Nanobody variants against a bacterial cupin domain

A tryptophan set in a β-strand, with a glutamate beside it, was the most distinctive residue of the site on this target, a bacterial cupin domain. The site was made mostly of strands, with some helix and loop residues, and it mixed aromatic and charged side chains. The binder was a nanobody (VHH), numbered here sequentially along its chain and not by an antibody scheme.

Target sequence: MILNNKPKMLDTTIIENNWRSRGFSFELWEDPPGQIWKDFRHETDELFMLLEGEVILTVGNKTLKPAIGEEVLIPAGVDHTVQTSSTTGSRWYYGYKIRR

Starting binder sequence: QVQLQESGGGLVQPGSSLRLSCAASGFIFSASRMHWVRQAPGKGPEWVSSISASGDTTNYATSVKGRFSISRDNPSKTLYLQMNSLRPEDSAVYYCARLPPYLREDSLLGSQYRGQGTQVTVSS

Predicted starting complex, target first:
């Protein structure tokens, strides 16, 4: 069910601190309508969180439509695809596990 | 739209230093991870360095680690690369880039992500 049907109420500082305390970076990406990032794979775990707009996220064989503010873990070595709605853009946070 | 303008390249002797700059606009610079990528004639693109949005985390290719230093000034939307102890093999066009997280880490020169580049030539 929709966790938040109002404009974004997320506290960016709290989310950033949480991700960094777990060893992840924290950055913003923005996509234009219709952008598709297909068949990516990373050596490290990645966190994803939709901030604005709509995306379809594929992680391995699973297809998700994350809610705004929903954290999704993309495991290391797993193929993933991020598809932004053809009618709106999207904004989302991402973070990679920081390697030593 | 994303605009990146590199500057600061030149012709220098081995052992010299150069500081590259990159002016950014058209995106939220302070929230974006930034990269330097270089391409030598006849070679594929080579990732050089990245810096987190906050500036707290930096990464370097092994070929430049200890000699190059990436930095950023978020209020002025400017990215820097300090290059010390330059070698002939550092000769390349250097590009400032905002790379999407989902490009292959080595797939680096889509023109929508980078500027036009600045030439660095190191020769004796």
């Amino acid at each position: 069910m929709i966790l938040n049907n109002k404009p974004k109420m997320l506290d960016t500082t709290i989310i950033e601190n949480n991700w960094r305390s777990r060893g992840f970076s924290f950055e913003l990406w923005e996509d234009p309508p219709g952008q598709i990032w297909k068949d990516f794979r990373h050596e490290t775990d990645e966190l994803f969180m939709l901030l604005e707009g709509e995306v379809i996220l594929t992680v391995g064989n699973k297809t998700l439509k994350p809610a705004i503010g929903e954290e999704v873990l993309i495991p290391a070595g797993v193929d993933h695809t991020v598809q932004t709605s053809s009618t709106t853009g999207s904004r989302w946070y991402y973070g990679y596990k920081i390697r030593r | 739209q994303v605009q990146l303008q590199e500057s600061g390249g030149g012709l220098v002797q081995p052992g010299s230093s150069l500081r590259l700059s990159c002016a950014a606009s058209g995106f939220i610079f302070s929230a974006s991870r930034m990269h330097w990528v270089r391409q030598a004639p006849g070679k594929g693109p080579e990732w050089v360095s990245s810096i987190s949005a906050s500036g707290d985390t930096t990464n370097y290719a092994t070929s430049v680690k200890g000699r190059f230093s990436i930095s950023r000034d978020n209020p002025s939307k400017t990215l820097y690369l300090q290059m010390n102890s330059l070698r002939p093999e550092d000769s390349a066009v250097y590009y400032c880039a905002r790379l999407p997280p989902y490009l292959r880490e080595d797939s680096l020169l889509g023109s929508q992500y980078r500027g036009q580049g600045t030439q660095v030539t190191v020769s004796s």

All structures and binding changes described here were computed, and none was measured. Each design added a mutation to the incumbent, the best binder up to that point. The first incumbent was the starting binder, which had no reliably predicted position on the target.

The first design carried L99I, in the binder's CDR3 loop. Its predicted affinity marked a decline from the incumbent. Isoleucine kept the size and hydrophobicity of leucine but moved the branch next to the backbone. Neither version could be placed dependably on the target, so no contact explained the decline, and L99 stayed.

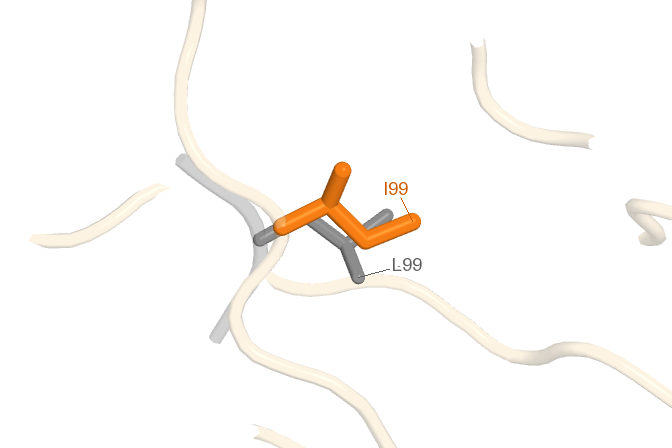
L99I, with no target residue near enough to draw, in the close-up colours of gray for the old side chain, orange for the new and blue for the target. These views use one predicted model apiece and draw its polar contacts as dashes; the text counts only contacts that most of the models share.

The Y102I variant, also altered in CDR3, had an estimated affinity lower than that of the incumbent. The mutation gave up an aromatic ring and a hydroxyl for a smaller aliphatic group. The binding geometry was uncertain before and after, so this comparison could not show which feature was missed. The tyrosine was kept.

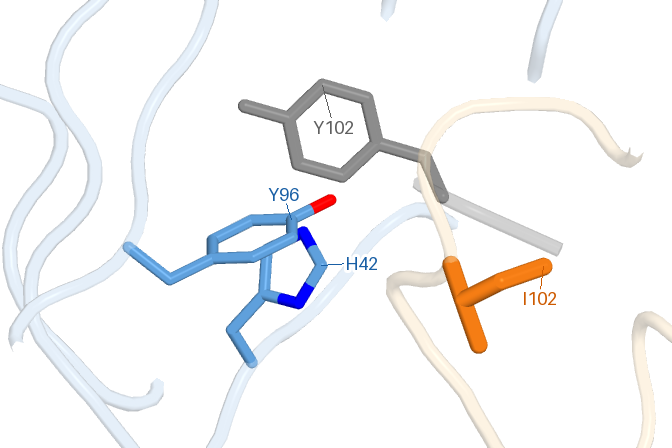
Y102I with target H42 and Y96, the old binder laid onto the new pose.

With S52R in the binder's CDR2, the computed verdict was that binding worsened. A small hydroxyl side chain became a long, positively charged one. The target offered acidic residues, but the complex remained unresolved and gave no evidence that the arginine paired with any of them. The mutation was dropped.

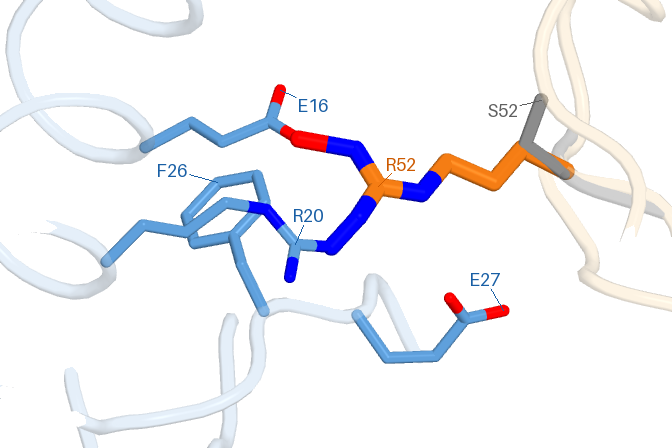
S52R with target E16, R20, F26 and E27, the old binder overlaid on the new pose.

Swapping in S32D, in CDR1, was predicted to leave the nanobody a weaker binder. Aspartate put a negative charge where a neutral serine had been. With no trustworthy placement for either design, the cost could not be traced to a particular target residue, and S32 remained.

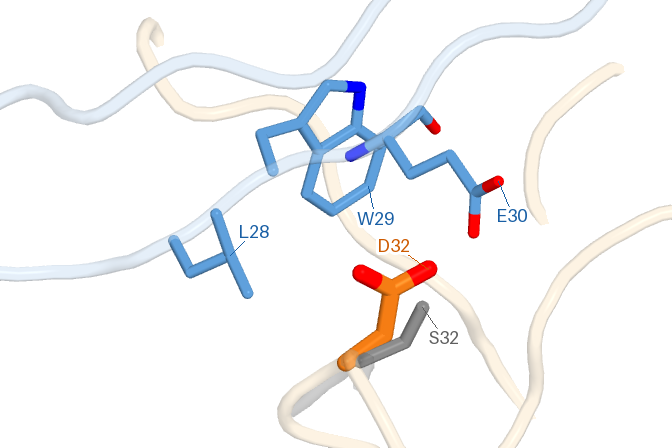
S32D with target L28, W29 and E30, the old binder superposed on the new pose.

After E105L in CDR3, the modelled affinity was lower. The mutation removed a negative charge and added hydrophobic surface to the loop. The binder still had no settled position, so contacts offered no explanation, and the starting sequence remained the incumbent.

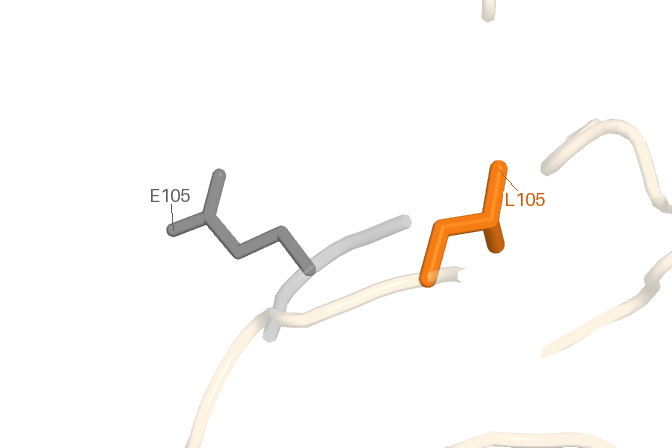
E105L, the old binder laid onto the new pose, with no target residue close enough to draw.

S52K, in CDR2, registered a predicted decline from the incumbent. Again neither complex was defined well enough to interpret. Lysine and arginine had now both fared worse than serine, which suggested that the position disfavored length, positive charge or both. Serine was retained.

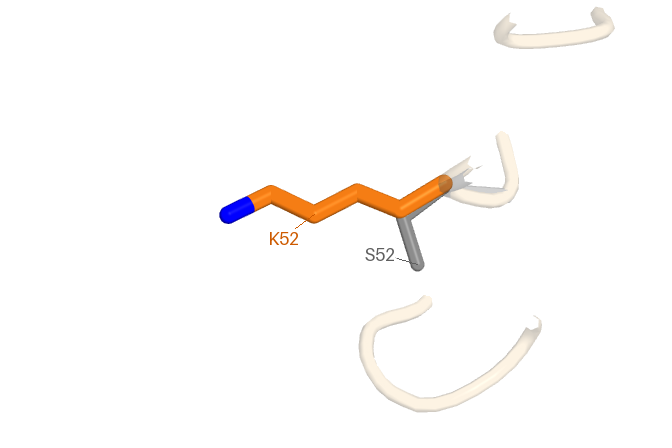
S52K, the old binder overlaid on the new pose, with no target residue within drawing distance.

The affinity of the L99N variant was estimated to be below the incumbent's. This put a polar amide in place of the CDR3 leucine, and the binding mode stayed uncertain. Since hydrophobic isoleucine had also lost, leucine's particular shape may have mattered, although no contact confirmed this. L99 was left in place.

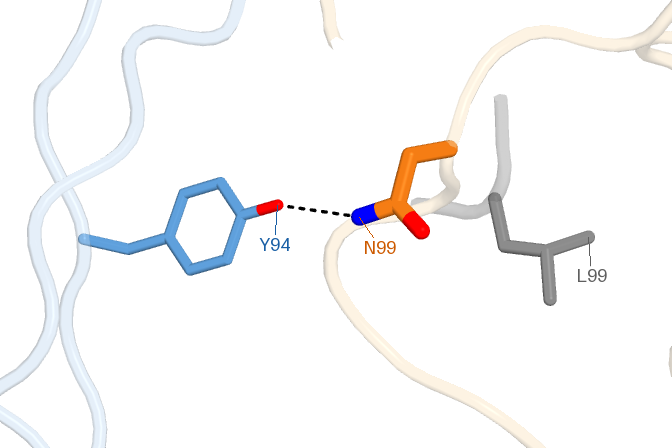
L99N with target Y94.

For R104F in the binder's CDR3, the predicted verdict was poorer binding. Phenylalanine replaced a flexible, charged hydrogen-bond donor with a rigid nonpolar ring. Neither design had a dependable interface from which to read a cause, and the arginine stayed.

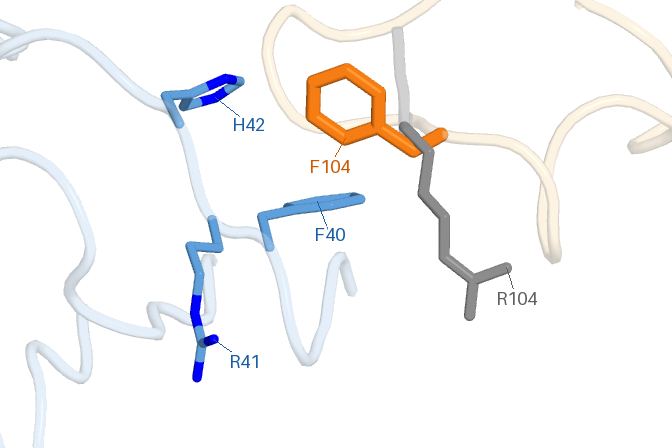
R104F with target F40, R41 and H42.

Swapping in S107D, in CDR3, was expected to make the nanobody a stronger binder. The complex now had a credible predicted arrangement, yet D107 itself made no consistent contact with the target. The benefit was therefore probably indirect, perhaps through the shape or charge of the loop, and the contacts did not settle it. This design became the incumbent, carrying D107 forward.

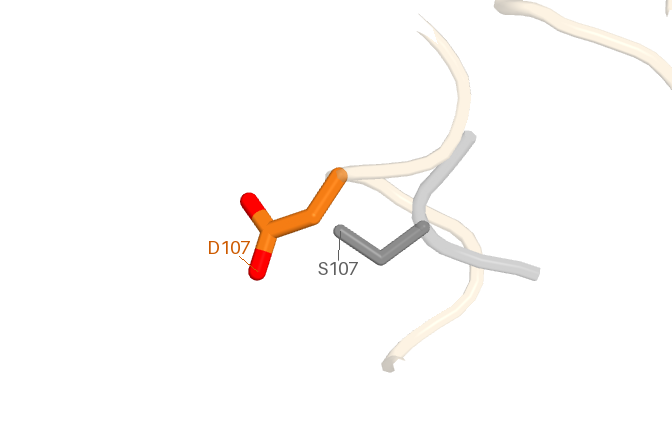
S107D, the old binder superposed on the new pose, with no target residue near enough to show.

After P100W in CDR3, the predicted affinity was far lower. The proline had rested against target W29 and W37, whereas the tryptophan variant could not be placed reliably. Proline both restrains a loop and offers a compact ring that fits well against aromatic faces. A bulky indole plausibly spoiled both roles, and P100 was kept.

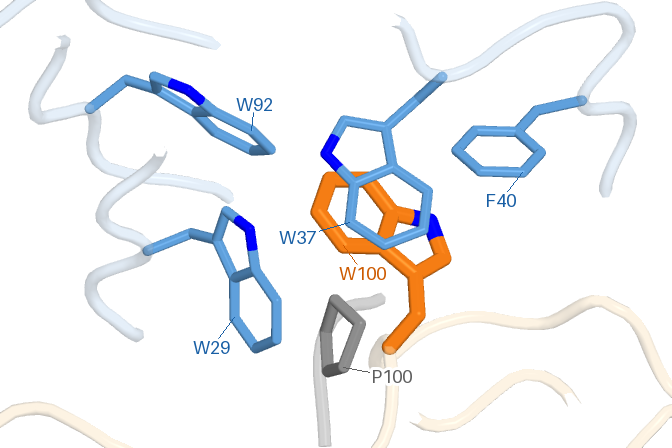
P100W with target W29, W37, F40 and W92.

S32L, in CDR1, brought a computed decline from the incumbent. The serine had only grazed target E27 and L28, but with leucine the binder lost its defined position. Together with the aspartate result, this suggested that the position suited a small side chain better than a larger one, whether charged or hydrophobic. The mutation was discarded.

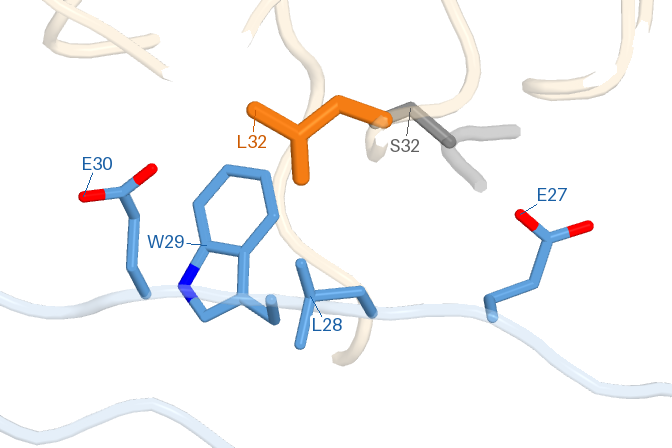
S32L with target E27, L28, W29 and E30.

The L103Y variant, changed in CDR3, had an estimated affinity far higher than that of the incumbent. Leucine had made glancing contact with target W37 and F40, and tyrosine merely brushed F40, so direct contacts did not explain a gain this large. One possibility was that the aromatic ring supported a useful conformation of the surrounding loop. Y103 joined D107 in the new incumbent.

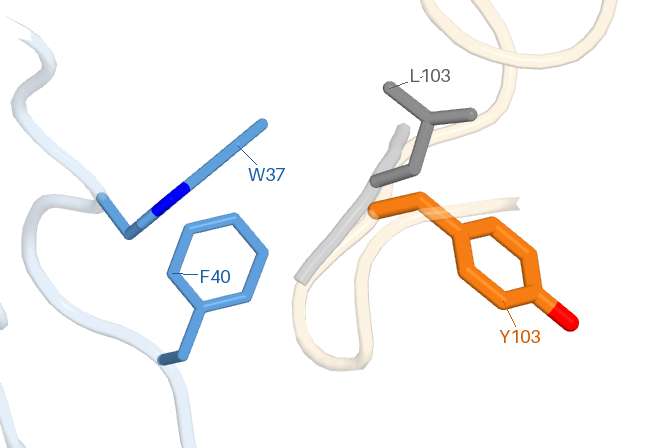
L103Y with target W37 and F40.

With A53T in the binder's CDR2, the modelled verdict was that binding worsened greatly. Alanine had lain against target E27 while its backbone formed a hydrogen bond to the same residue. With threonine, no convincing complex remained. A backbone hydrogen bond requires a close approach, and a branched side chain may have left too little room for it. A53 stayed.

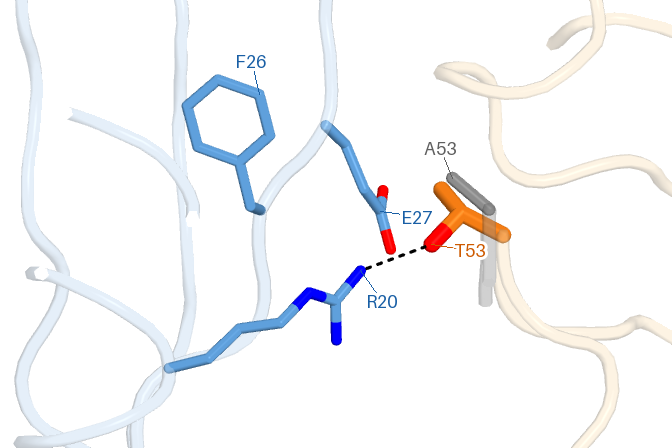
A53T with target R20, F26 and E27.

Swapping in R98W, at the base of CDR3, was predicted to leave a much weaker binder. Arginine had leaned on target W29, and the mutant had no well-defined place on the target. A long, flexible cationic side chain suits the electron-rich face of a tryptophan, especially on an acidic strand. The rigid, neutral replacement probably could not reproduce that fit, and R98 was retained.

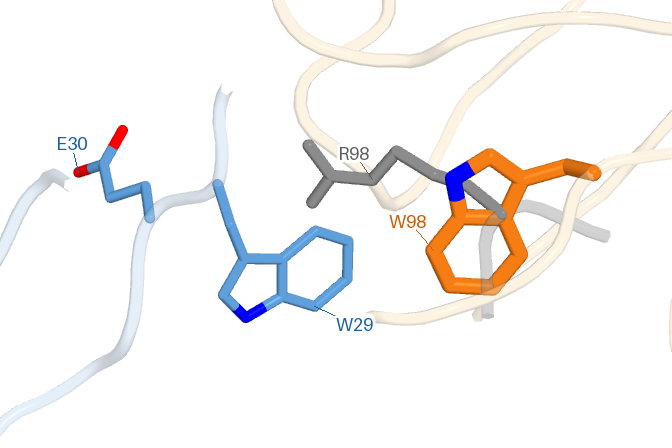
R98W with target W29 and E30.

After Y102V in CDR3, the computed affinity was far lower. The tyrosine had nestled among target W37, F40, E46, H80, V82 and W92, forming a hydrogen bond to E46. With valine, the binder's placement became uncertain. This largely aromatic pocket with an acidic partner appeared to call for a ring tipped with a hydroxyl. Neither valine nor the earlier isoleucine supplied that reach or polarity, and Y102 remained.

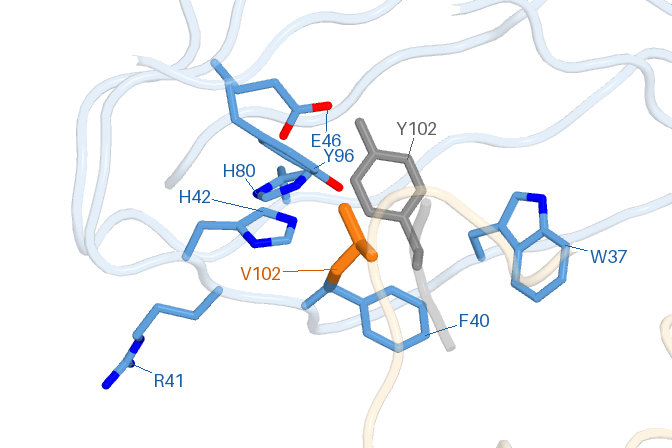
Y102V with target W37, F40, R41, H42, E46, H80 and Y96.

A31L, in CDR1, gave a predicted improvement over the incumbent. Alanine had contacted target L28 and shared a backbone-to-backbone hydrogen bond with it. Leucine preserved both interactions and also reached target F26, while binder R33 gained a hydrogen bond to target S25. The longer side chain seemed to cover more hydrophobic surface without disturbing the backbone pairing. L31 was carried forward with Y103 and D107.

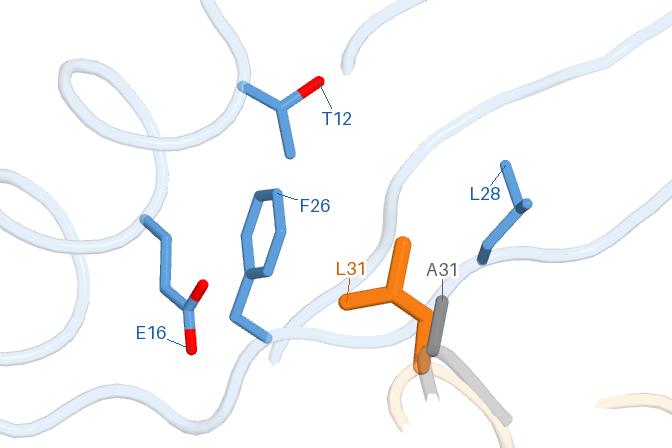
A31L with target T12, E16, F26 and L28.

The affinity of the R33W variant, altered in CDR1, was estimated to be far below the incumbent's. Arginine had lain along target E27, formed a salt bridge with it and donated a hydrogen bond to target S25. The tryptophan design yielded no dependable complex. Loss of the charge pair was a likely cause, though the bulk of the ring may also have contributed. R33 was kept.

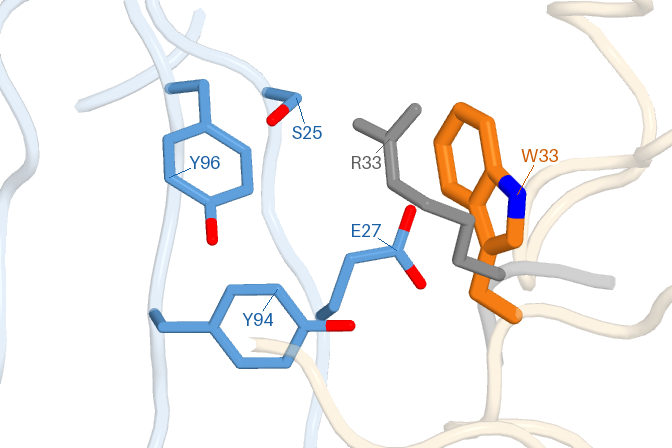
R33W with target S25, E27, Y94 and Y96.

For Y103P in the binder's CDR3, the verdict was weaker predicted binding. Tyrosine's light touch on target F40 gave way to a proline with no persistent target contact. Next door, binder Y102 lost its packing against target W37, V82 and W92, although binder R33 gained contact with target Y96. This supported the inference that position 103 helped to seat Y102, with tyrosine serving better than leucine or proline. The incumbent was unchanged.

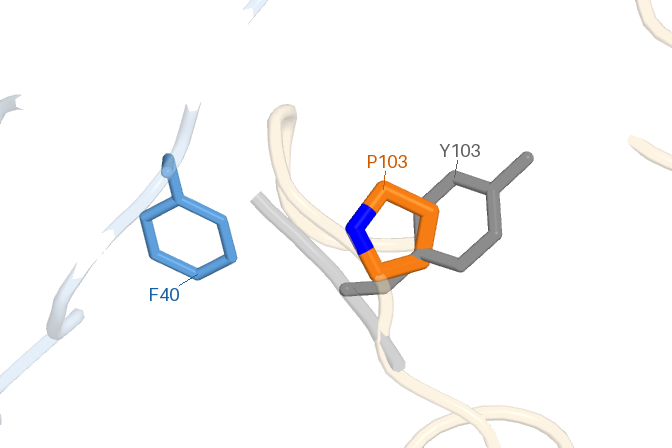
Y103P with target F40.

The best design overall combined A31L, L103Y and S107D. Its predicted binding was far better than that of the starting binder, and its interface was modelled with confidence.

Final binder sequence: QVQLQESGGGLVQPGSSLRLSCAASGFIFSLSRMHWVRQAPGKGPEWVSSISASGDTTNYATSVKGRFSISRDNPSKTLYLQMNSLRPEDSAVYYCARLPPYYREDDLLGSQYRGQGTQVTVSS

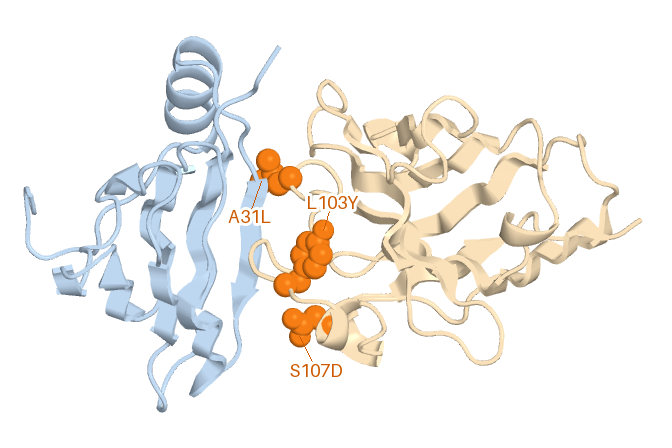
The whole final complex, with the target in pale blue, the binder in pale orange and the side chains that differ from the start as orange spheres.

The predictions favored a binder that met the target's aromatic residues with a closely fitted CDR3. Binder Y102 filled the pocket lined by target W37, F40, H80, V82 and W92 and hydrogen-bonded to E46. Compact P100 lay against target W29 and W37, and R98 contacted W29 while, in the final complex, forming a salt bridge with target E30. Binder R104 rested on target F40 and hydrogen-bonded to the backbone of K38 and D39. Binder P101 contacted target W29, W92 and Y94, with a backbone hydrogen bond to Y96, and binder Y113 also met W29, but neither position was varied.

Along the target's stretch from S25 to L28, the predictions favored a hydrophobic leucine at binder position 31, a positively charged arginine at 33 facing E27, and small residues at 32 and 53. Binder S54 and D56, both untested, met target R20 through a hydrogen bond and a salt bridge respectively. Tyrosine at binder position 103 and aspartate at 107 were preferred despite little or no direct contact, so residues that might shape CDR3 deserved attention too.

The mutations to avoid, on these predictions, were tryptophan in place of binder R33, R98 or P100, branched aliphatic residues at 102, proline at 103, larger side chains at 32 or 53, and long cations at 52. The replacements tried at 99, 104 and 105 also lost, though only in a binder with no settled position. Although the site was rich in aromatic rings, added bulk was favored only at positions 31 and 103, and the computed preference was to preserve the existing charge pairs, backbone hydrogen bonds and pocket tyrosine.